User: The target is the molybdopterin synthase sulfur carrier subunit from Chloroflexota.

Target sequence: MNLTVKLFATLKDKAQANQLVLELEQQLPTVQDLLSQIVVQNPSLASSMKSILVAVNHEFAFSEQILGPNDDIAIFPPVSGG

Starting nanobody: ELQLVESGGGLVQAGGSLTVSCAASGFTFSSSIMGWSRQAPGKERELVAGIGVRGGTLYADTVKGRFTISRDNAKNTLYLQMNSLKPEDTAMYYCARWHIDPDDSDDYLYWGQGTQVTVSG

Structure prediction before any mutation:
């Protein structure tokens, strides 16, 4: 399954991109599966994954949530200095 | 102009309850991801709670079961009901809005000036 993830704040700088396109092997991938694949594809984001929030279709997502191919996915820091 | 105005802070005894509110203007509240953060003296600002456009909630482990975030889209108002308050909950509480729309019209994160909650005892 191919997923597109929007990046915000310092995540854009670390990835040198505004978004990521990821291919997941799972038939029913979870948010946790997505985050693991993000780190595999983008090692520079590894330290950020413990402190980020995930939104799916403008709703806060949880790690076991199943993702669909048309989901609007964003990852972002919960707080950043103003 | 985007504004977030927190209110309802005050002094409360340990074990007590308090509700803080955030009046929002200058953006479409009903389509925005909202939340509360807090900053205690000498500590870094931390996320407390978040709420999505359809009402899905997220809580920090330190407040789960004691705090409830809610929103009233008709009044453009965000709430945080705080129960079983502890001295460790003493902090400035900030309303937050995350802008995660790809059309890129605003800053990613905005928060207000905060409301002080002080828990004694």
């Amino acid at each position: 399954m191919n997923l597109t993830v929007k990046l915000f704040a310092t995540l854009k700088d670390k990835a040198q991109a505004n978004q990521l396109v990821l291919e997941l092997e799972q038939q029913l991938p979870t948010v946790q599966d997505l985050l693991s694949q993000i780190v595999v594809q983008n090692p520079s984001l590894a330290s950020s994954m413990k402190s980020i929030l995930v939104a799916v279709n403008h709703e806060f997502a949880f790690s076991e949530q199943i993702l669909g191919p048309n989901d609007d996915i964003a990852i972002f820091p919960p707080v950043s200095g103003g | 102009e985007l504004q977030l105005v927190e209110s309802g802070g005050g002094l409360v005894q340990a074990g007590g309850s308090l509700t803080v509110s955030c009046a929002a203007s200058g953006f479409t509240f009903s389509s925005s991801i909202m939340g509360w953060s807090r900053q205690a003296p000498g500590k870094e600002r931390e996320l407390v709670a978040g709420i999505g456009v359809r009402g899905g909630t997220l809580y920090a482990d330190t407040v789960k079961g004691r705090f409830t975030i809610s929103r009233d889209n008709a009044k453009n108002t965000l709430y945080l009901q705080m129960n079983s308050l502890k001295p460790e909950d003493t902090a400035m509480y900030y309303c937050a809005r995350w802008h995660i729309d790809p059309d890129d019209s605003d800053d990613y994160l905005y928060w207000g000036q905060g409301t002080q909650v002080t828990v004694s005892g």

Model: All structures and outcomes discussed here are computed predictions, untested by experiment.

User: Numbering sequentially along each chain, is the nanobody mutant with Ile33Ser and Gly56Arg a weaker or stronger partner for the target?

Model: Much weaker, the predictions suggest, so the starting design remains the current lead. In it, Ile33 in CDR1 rests against target His58 and Phe60, while the backbone of Gly56 in CDR2 hydrogen-bonds to target Glu59. The mutant cannot be placed reliably, leaving its contacts unknown.

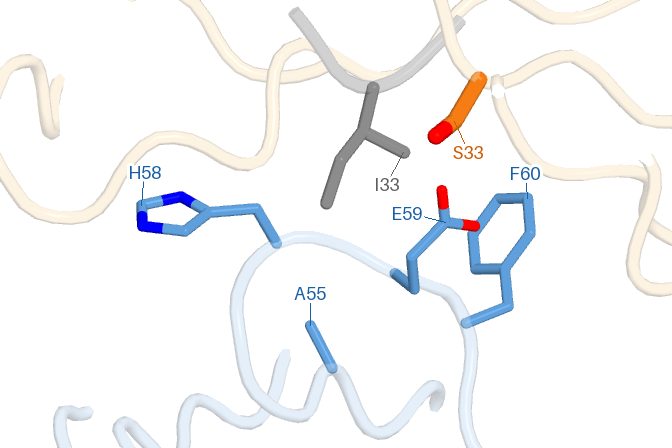
Ile33Ser beside target His58 and Phe60, with the old side chain gray, the new one orange and target residues blue. Throughout, dashed lines are the polar contacts of just the one model drawn; some don't hold up in repeat predictions, and the text doesn't count them.

User: Does the Gly52Tyr and Arg54Tyr mutant retain less affinity than the current lead?

Model: Yes, it is predicted to retain far less. In CDR2, Gly52 grazes target residues 58 to 60, and Arg54 hydrogen-bonds to target Asn57 and Glu59. Two bulky rings may crowd this loop, though there is no dependable pose to check.

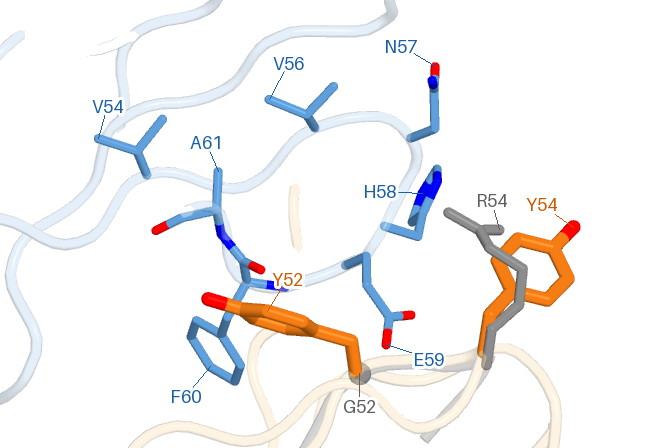
Gly52Tyr and Arg54Tyr laid onto the earlier pose, near target Asn57 through Phe60.

User: Are Ser31Leu, Gly50Leu, Val53Ser and Ile100Asp together expected to enhance or reduce affinity?

Model: They are expected to reduce it sharply. In CDR3, Asp100 gains a hydrogen bond to target His58 but gives up isoleucine's packing against target Phe8 and Ala74. Binder Leu50 reaches target Phe60, yet binder Leu47 and Trp98 lose target Pro78. A charge probably suits this largely nonpolar patch poorly.

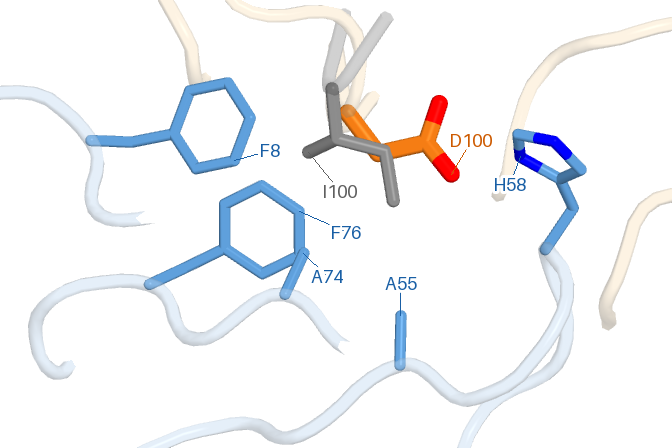
Ile100Asp among target Phe8, His58, Ala74 and Phe76.

User: True or false: combining Ile33Val, Val53Leu, Gly55Leu and Leu109Lys weakens binding.

Model: True, modelled binding becomes much weaker. In the current lead, Ile33, Val53 and Gly55 engage target residues 58 to 60, the latter two through backbone hydrogen bonds, and Leu109 touches target Val79. No trustworthy pose emerges to show which replacement matters.

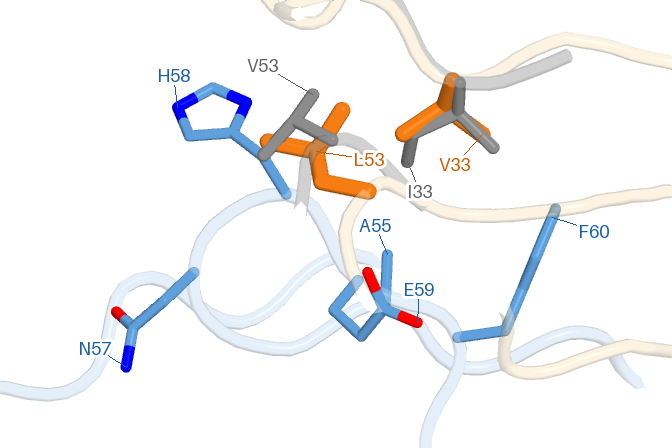
Ile33Val and Val53Leu near target His58, Glu59 and Phe60.

User: Is Trp98Tyr an improvement over the current lead?

Model: Yes, a predicted improvement, and it becomes the current lead. Like tryptophan, this CDR3 tyrosine packs against target Phe76 and Pro78 and hydrogen-bonds to the Pro78 backbone. It gives up target Leu53 and Phe60, while framework Trp111 picks up target Val79. The smaller ring may fit more comfortably, but the contacts alone do not explain the gain.

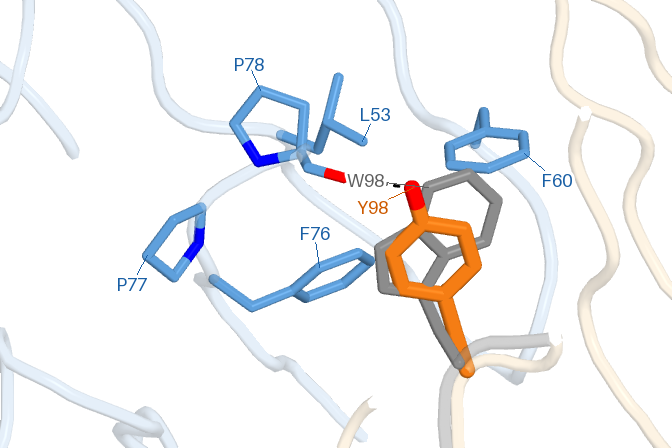
Trp98Tyr with target Leu53, Phe60, Phe76 and Pro78.

User: Do Tyr98Asn and Ile100Tyr make a weaker or stronger partner?

Model: A far weaker one, by prediction. Binder Tyr98 and Ile100 both lean on target Phe76. Shrinking one and enlarging the other could upset that shared packing, although the mutant's placement is too uncertain to tell.

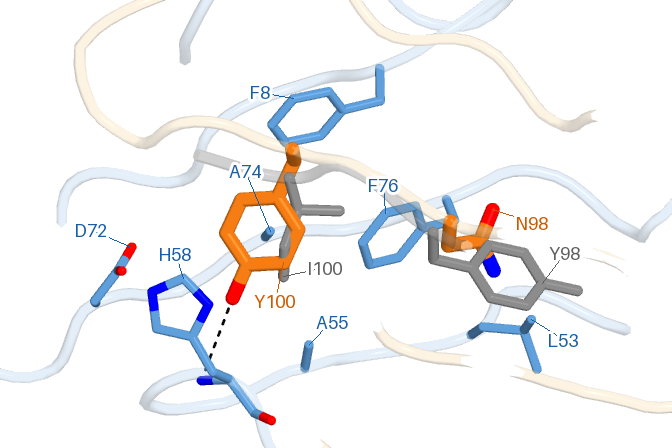
Tyr98Asn and Ile100Tyr near target Phe8, His58 and Phe76.

User: Does a mutant with Gly50Val, Ile51Trp, Gly52Glu and Ile100Tyr retain less affinity?

Model: Yes, much less is predicted, and the binder shifts position. The three CDR2 residues, which previously brushed target Phe60, make no lasting contact, and binder Val53 loses its backbone pairing with target His58. Residue 100 trades target Lys6, Phe8 and Ala74 for Ala55 and Phe60. Added bulk may be displacing the loops.

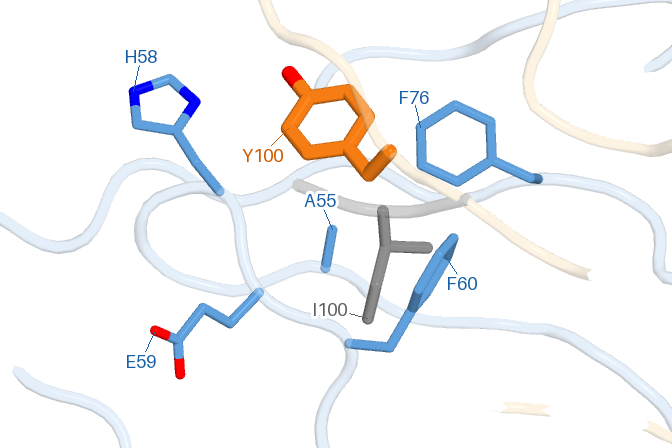
Ile100Tyr near target Ala55, His58, Phe60 and Phe76, with the old binder laid onto the new pose.

User: Should Tyr98Trp, Ile100Leu, Tyr108Leu and Leu109Asp be affinity-enhancing or affinity-reducing?

Model: This CDR3 set is expected to be reducing. Both new leucines keep target Phe8 and Phe76, but residue 100 loses target His58, and residue 108 loses target Ala9 and Pro77. Asp109 exchanges packing against target Val79 for hydrogen bonds with Ser80. Undoing the favorable tyrosine at 98 plausibly contributes.

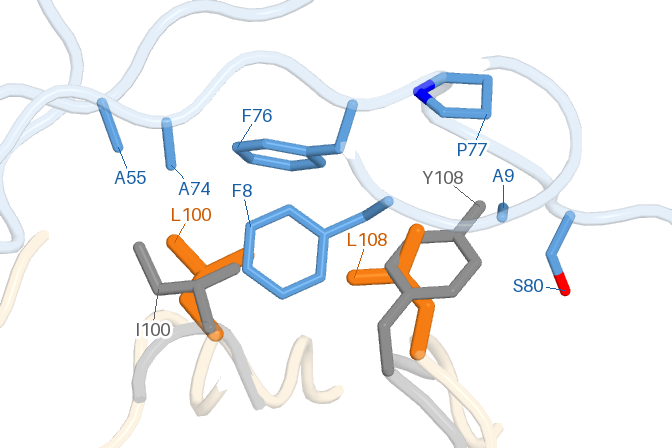
Ile100Leu and Tyr108Leu with target Phe8, Ala9, Phe76 and Pro77.

User: True or false: Gly56Arg with Tyr108Ala makes a weaker binder.

Model: True, computed binding falls steeply. Binder Tyr108 spans target Phe8, Ala9, Phe76 and Pro77, whereas alanine reaches only Phe8. Binder Tyr98 also loses its hydrogen bond to target Pro78. Arg56 adds hydrogen bonds to target Gln65 and the Phe60 backbone, apparently without compensating.

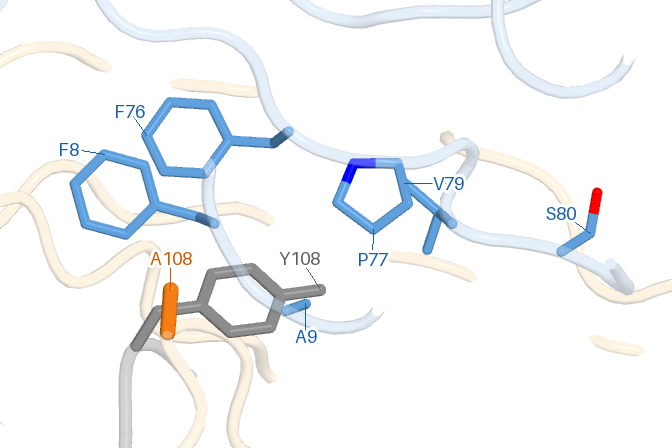
Tyr108Ala facing target Phe8, Ala9, Phe76 and Pro77.

User: Does the Leu58Val and Tyr108Leu mutant improve on the current lead?

Model: No, it is predicted to be a long step backward. Val58 in CDR2 still meets target Phe60, but Leu108 holds none of the tyrosine's contacts. The loosening seems to spread along CDR3, as Ile100 loses its backbone hydrogen bond to target Lys6 and Leu109 leaves target Val79.

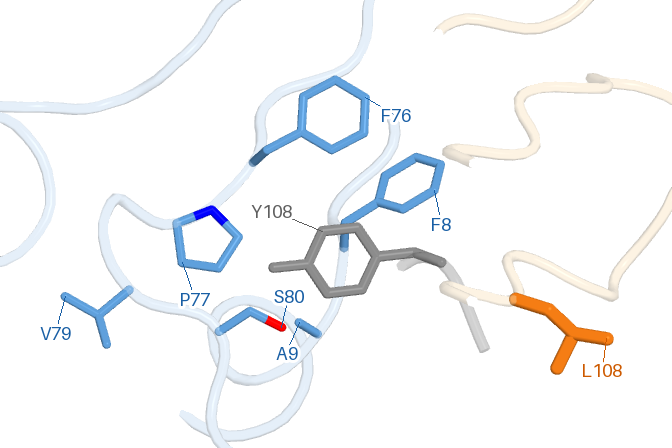
Tyr108Leu near target Phe8, Phe76, Pro77 and Val79.

User: With Val53Pro, Leu58Ile, Tyr98Phe and Ile100Thr, is the nanobody a weaker or stronger partner?

Model: Weaker, as modelled. Binder Pro53, lacking an amide hydrogen, loses the backbone bonds to target His58 and Glu59. Phe98 has no hydroxyl to offer the target's Pro78 backbone. Thr100 hydrogen-bonds to target His58 but leaves Phe8, while Ile58 keeps target Phe60. Any of these losses could contribute.

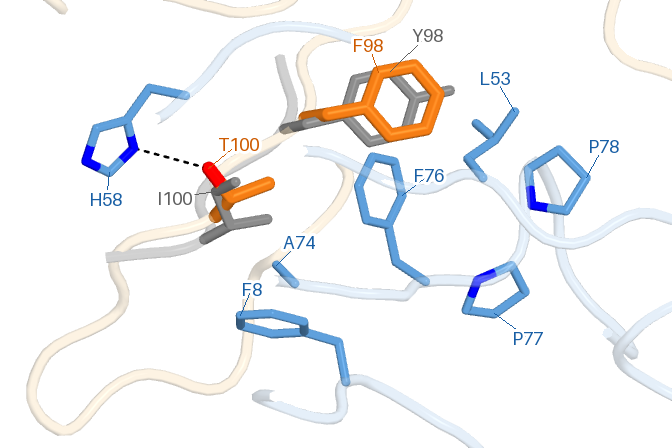
Ile100Thr and Tyr98Phe with target Phe8, His58, Phe76 and Pro78.

User: Does the Gly52Ala and Tyr108Pro mutant hold less affinity than the current lead?

Model: Yes, far less in the prediction, which yields no convincing pose. Binder Gly52 lies close to target residues 58 to 60 and may have little spare room. Proline at 108 removes the ring that covers target Phe8 and Phe76, and could also distort CDR3.

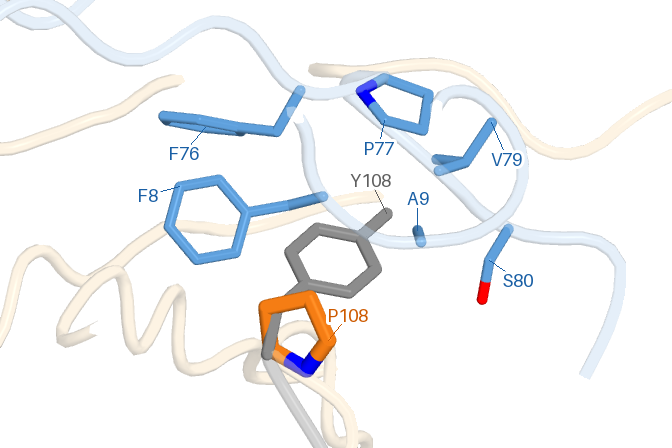
Tyr108Pro beside target Phe8, Phe76 and Pro77.

User: Is Arg54Lys with Ile100Asn expected to raise or lower affinity?

Model: It is expected to lower it greatly. Binder Lys54 keeps target Glu59 but lacks arginine's hydrogen bond to the Asn57 backbone. Asn100 engages only target His58, abandoning Lys6, Phe8, Ala74 and Phe76. This again suggests that a polar bond is a poor substitute for hydrophobic packing here.

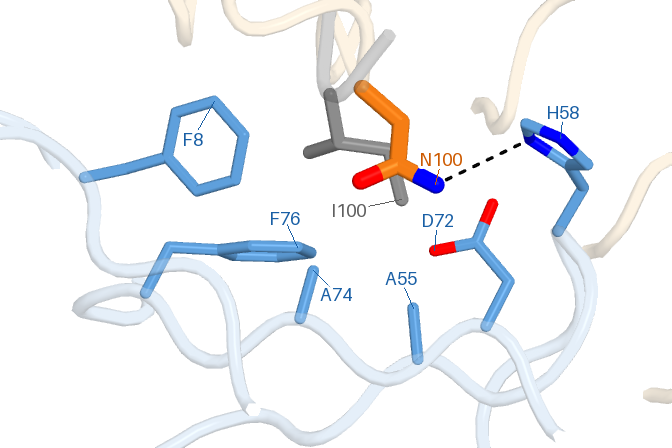
Ile100Asn among target Phe8, His58, Ala74 and Phe76.

User: True or false: Ile100Phe with Pro102Gln weakens binding.

Model: False, predicted binding strengthens, and both join Tyr98 in the current lead. Phe100 preserves the backbone bond to target Lys6 and the packing against Phe8, Ala74 and Phe76, exchanging His58 for Ala55. Gln102 settles against target Lys6, which proline only skimmed. Either replacement could be responsible.

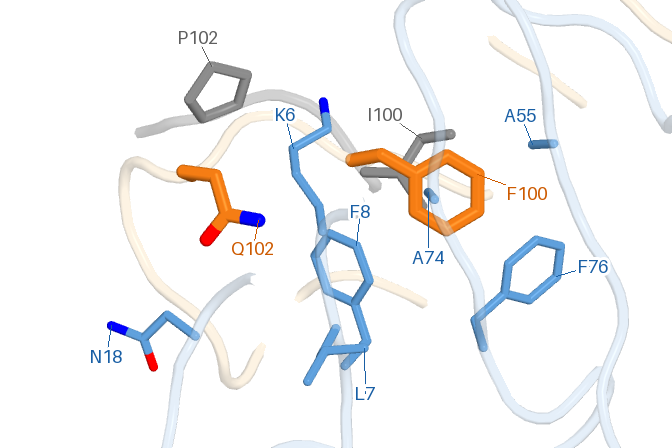
Ile100Phe and Pro102Gln with target Lys6, Phe8, Ala55 and Phe76.

User: Is the mutant with Ser32His, Phe100Leu, Asp101Ser and Tyr108Leu an improvement?

Model: Yes, a computed improvement, so all four enter the current lead. Leu100 keeps phenylalanine's contacts except target Ala55. Leu108 retains target Phe8 and Phe76, and packs against Pro77 where tyrosine made a hydrogen bond. Binder residues 32 and 101 still have little or no contact, while Gln102 gains a hydrogen bond to target Gln19. Since Leu108 also appears in two losing mutants, its value seems to depend on its neighbors.

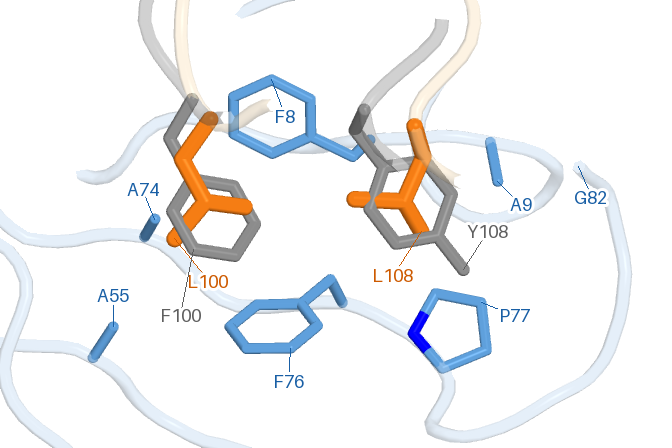
Phe100Leu and Tyr108Leu with target Phe8, Ala74, Phe76 and Pro77.

User: Do Val53Ile, Tyr98Trp, His99Asp and Gln102Ala give a weaker or stronger partner?

Model: Much weaker, the prediction indicates. Binder Ala102 loses glutamine's packing and its hydrogen bonds to target Leu7, Asn18 and Gln19. Trp98 keeps target Phe76 but loses Pro78. Contacts at binder positions 53 and 99 are unchanged, which points tentatively to 98 and 102.

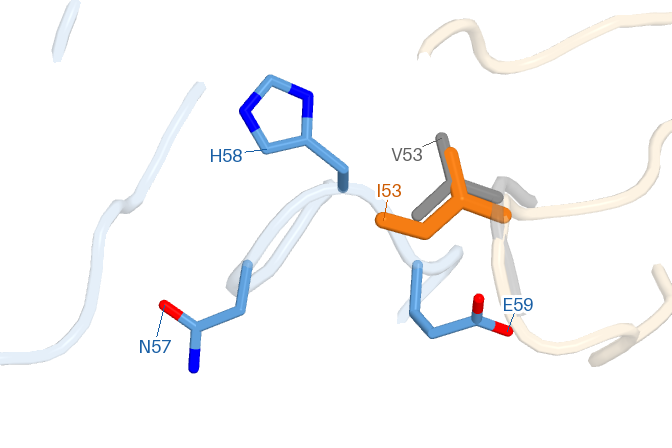
Val53Ile beside target Asn57, His58 and Glu59.

User: Which design is best overall?

Model: The current lead, predicted to bind far better than the start. It carries Ser32His, Trp98Tyr, Ile100Leu, Asp101Ser, Pro102Gln and Tyr108Leu.

Final sequence: ELQLVESGGGLVQAGGSLTVSCAASGFTFSSHIMGWSRQAPGKERELVAGIGVRGGTLYADTVKGRFTISRDNAKNTLYLQMNSLKPEDTAMYYCARYHLSQDDSDDLLYWGQGTQVTVSG

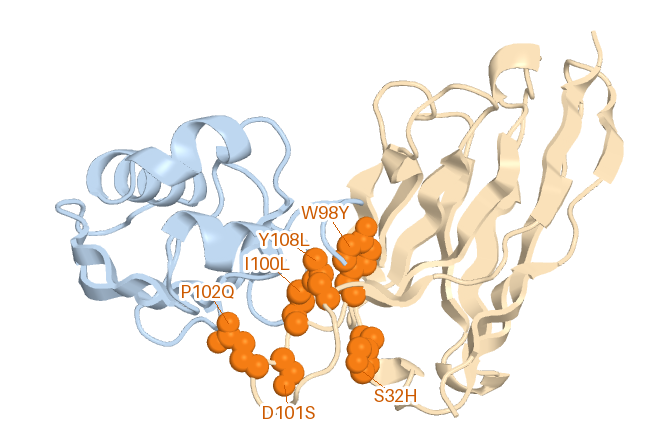
The final complex, with the target pale blue, the binder pale orange and side chains that differ from the start as orange spheres.

User: What does this target want from a binder?

Model: The predictions favor hydrophobic CDR3 side chains over target Phe8, Ala74 and Phe76: leucine, phenylalanine or isoleucine at binder position 100, and tyrosine or, in a suitable loop, leucine at 108. Around that patch they favor side chains that both pack and hydrogen-bond, with Tyr98 reaching target Pro78 and Gln102 reaching target Leu7, Asn18 and Gln19. Only Tyr98 has its benefit isolated by a single replacement.

They also favor preserving the hold on target residues 57 to 60, through the backbone of binder residues 53 to 56, the Arg54 side chain, and nonpolar Ile33 and Leu58. Choices to avoid, although all are seen only in combinations, are replacing the CDR2 glycines, putting small polar residues or tyrosine at 100, and putting alanine or proline at 108.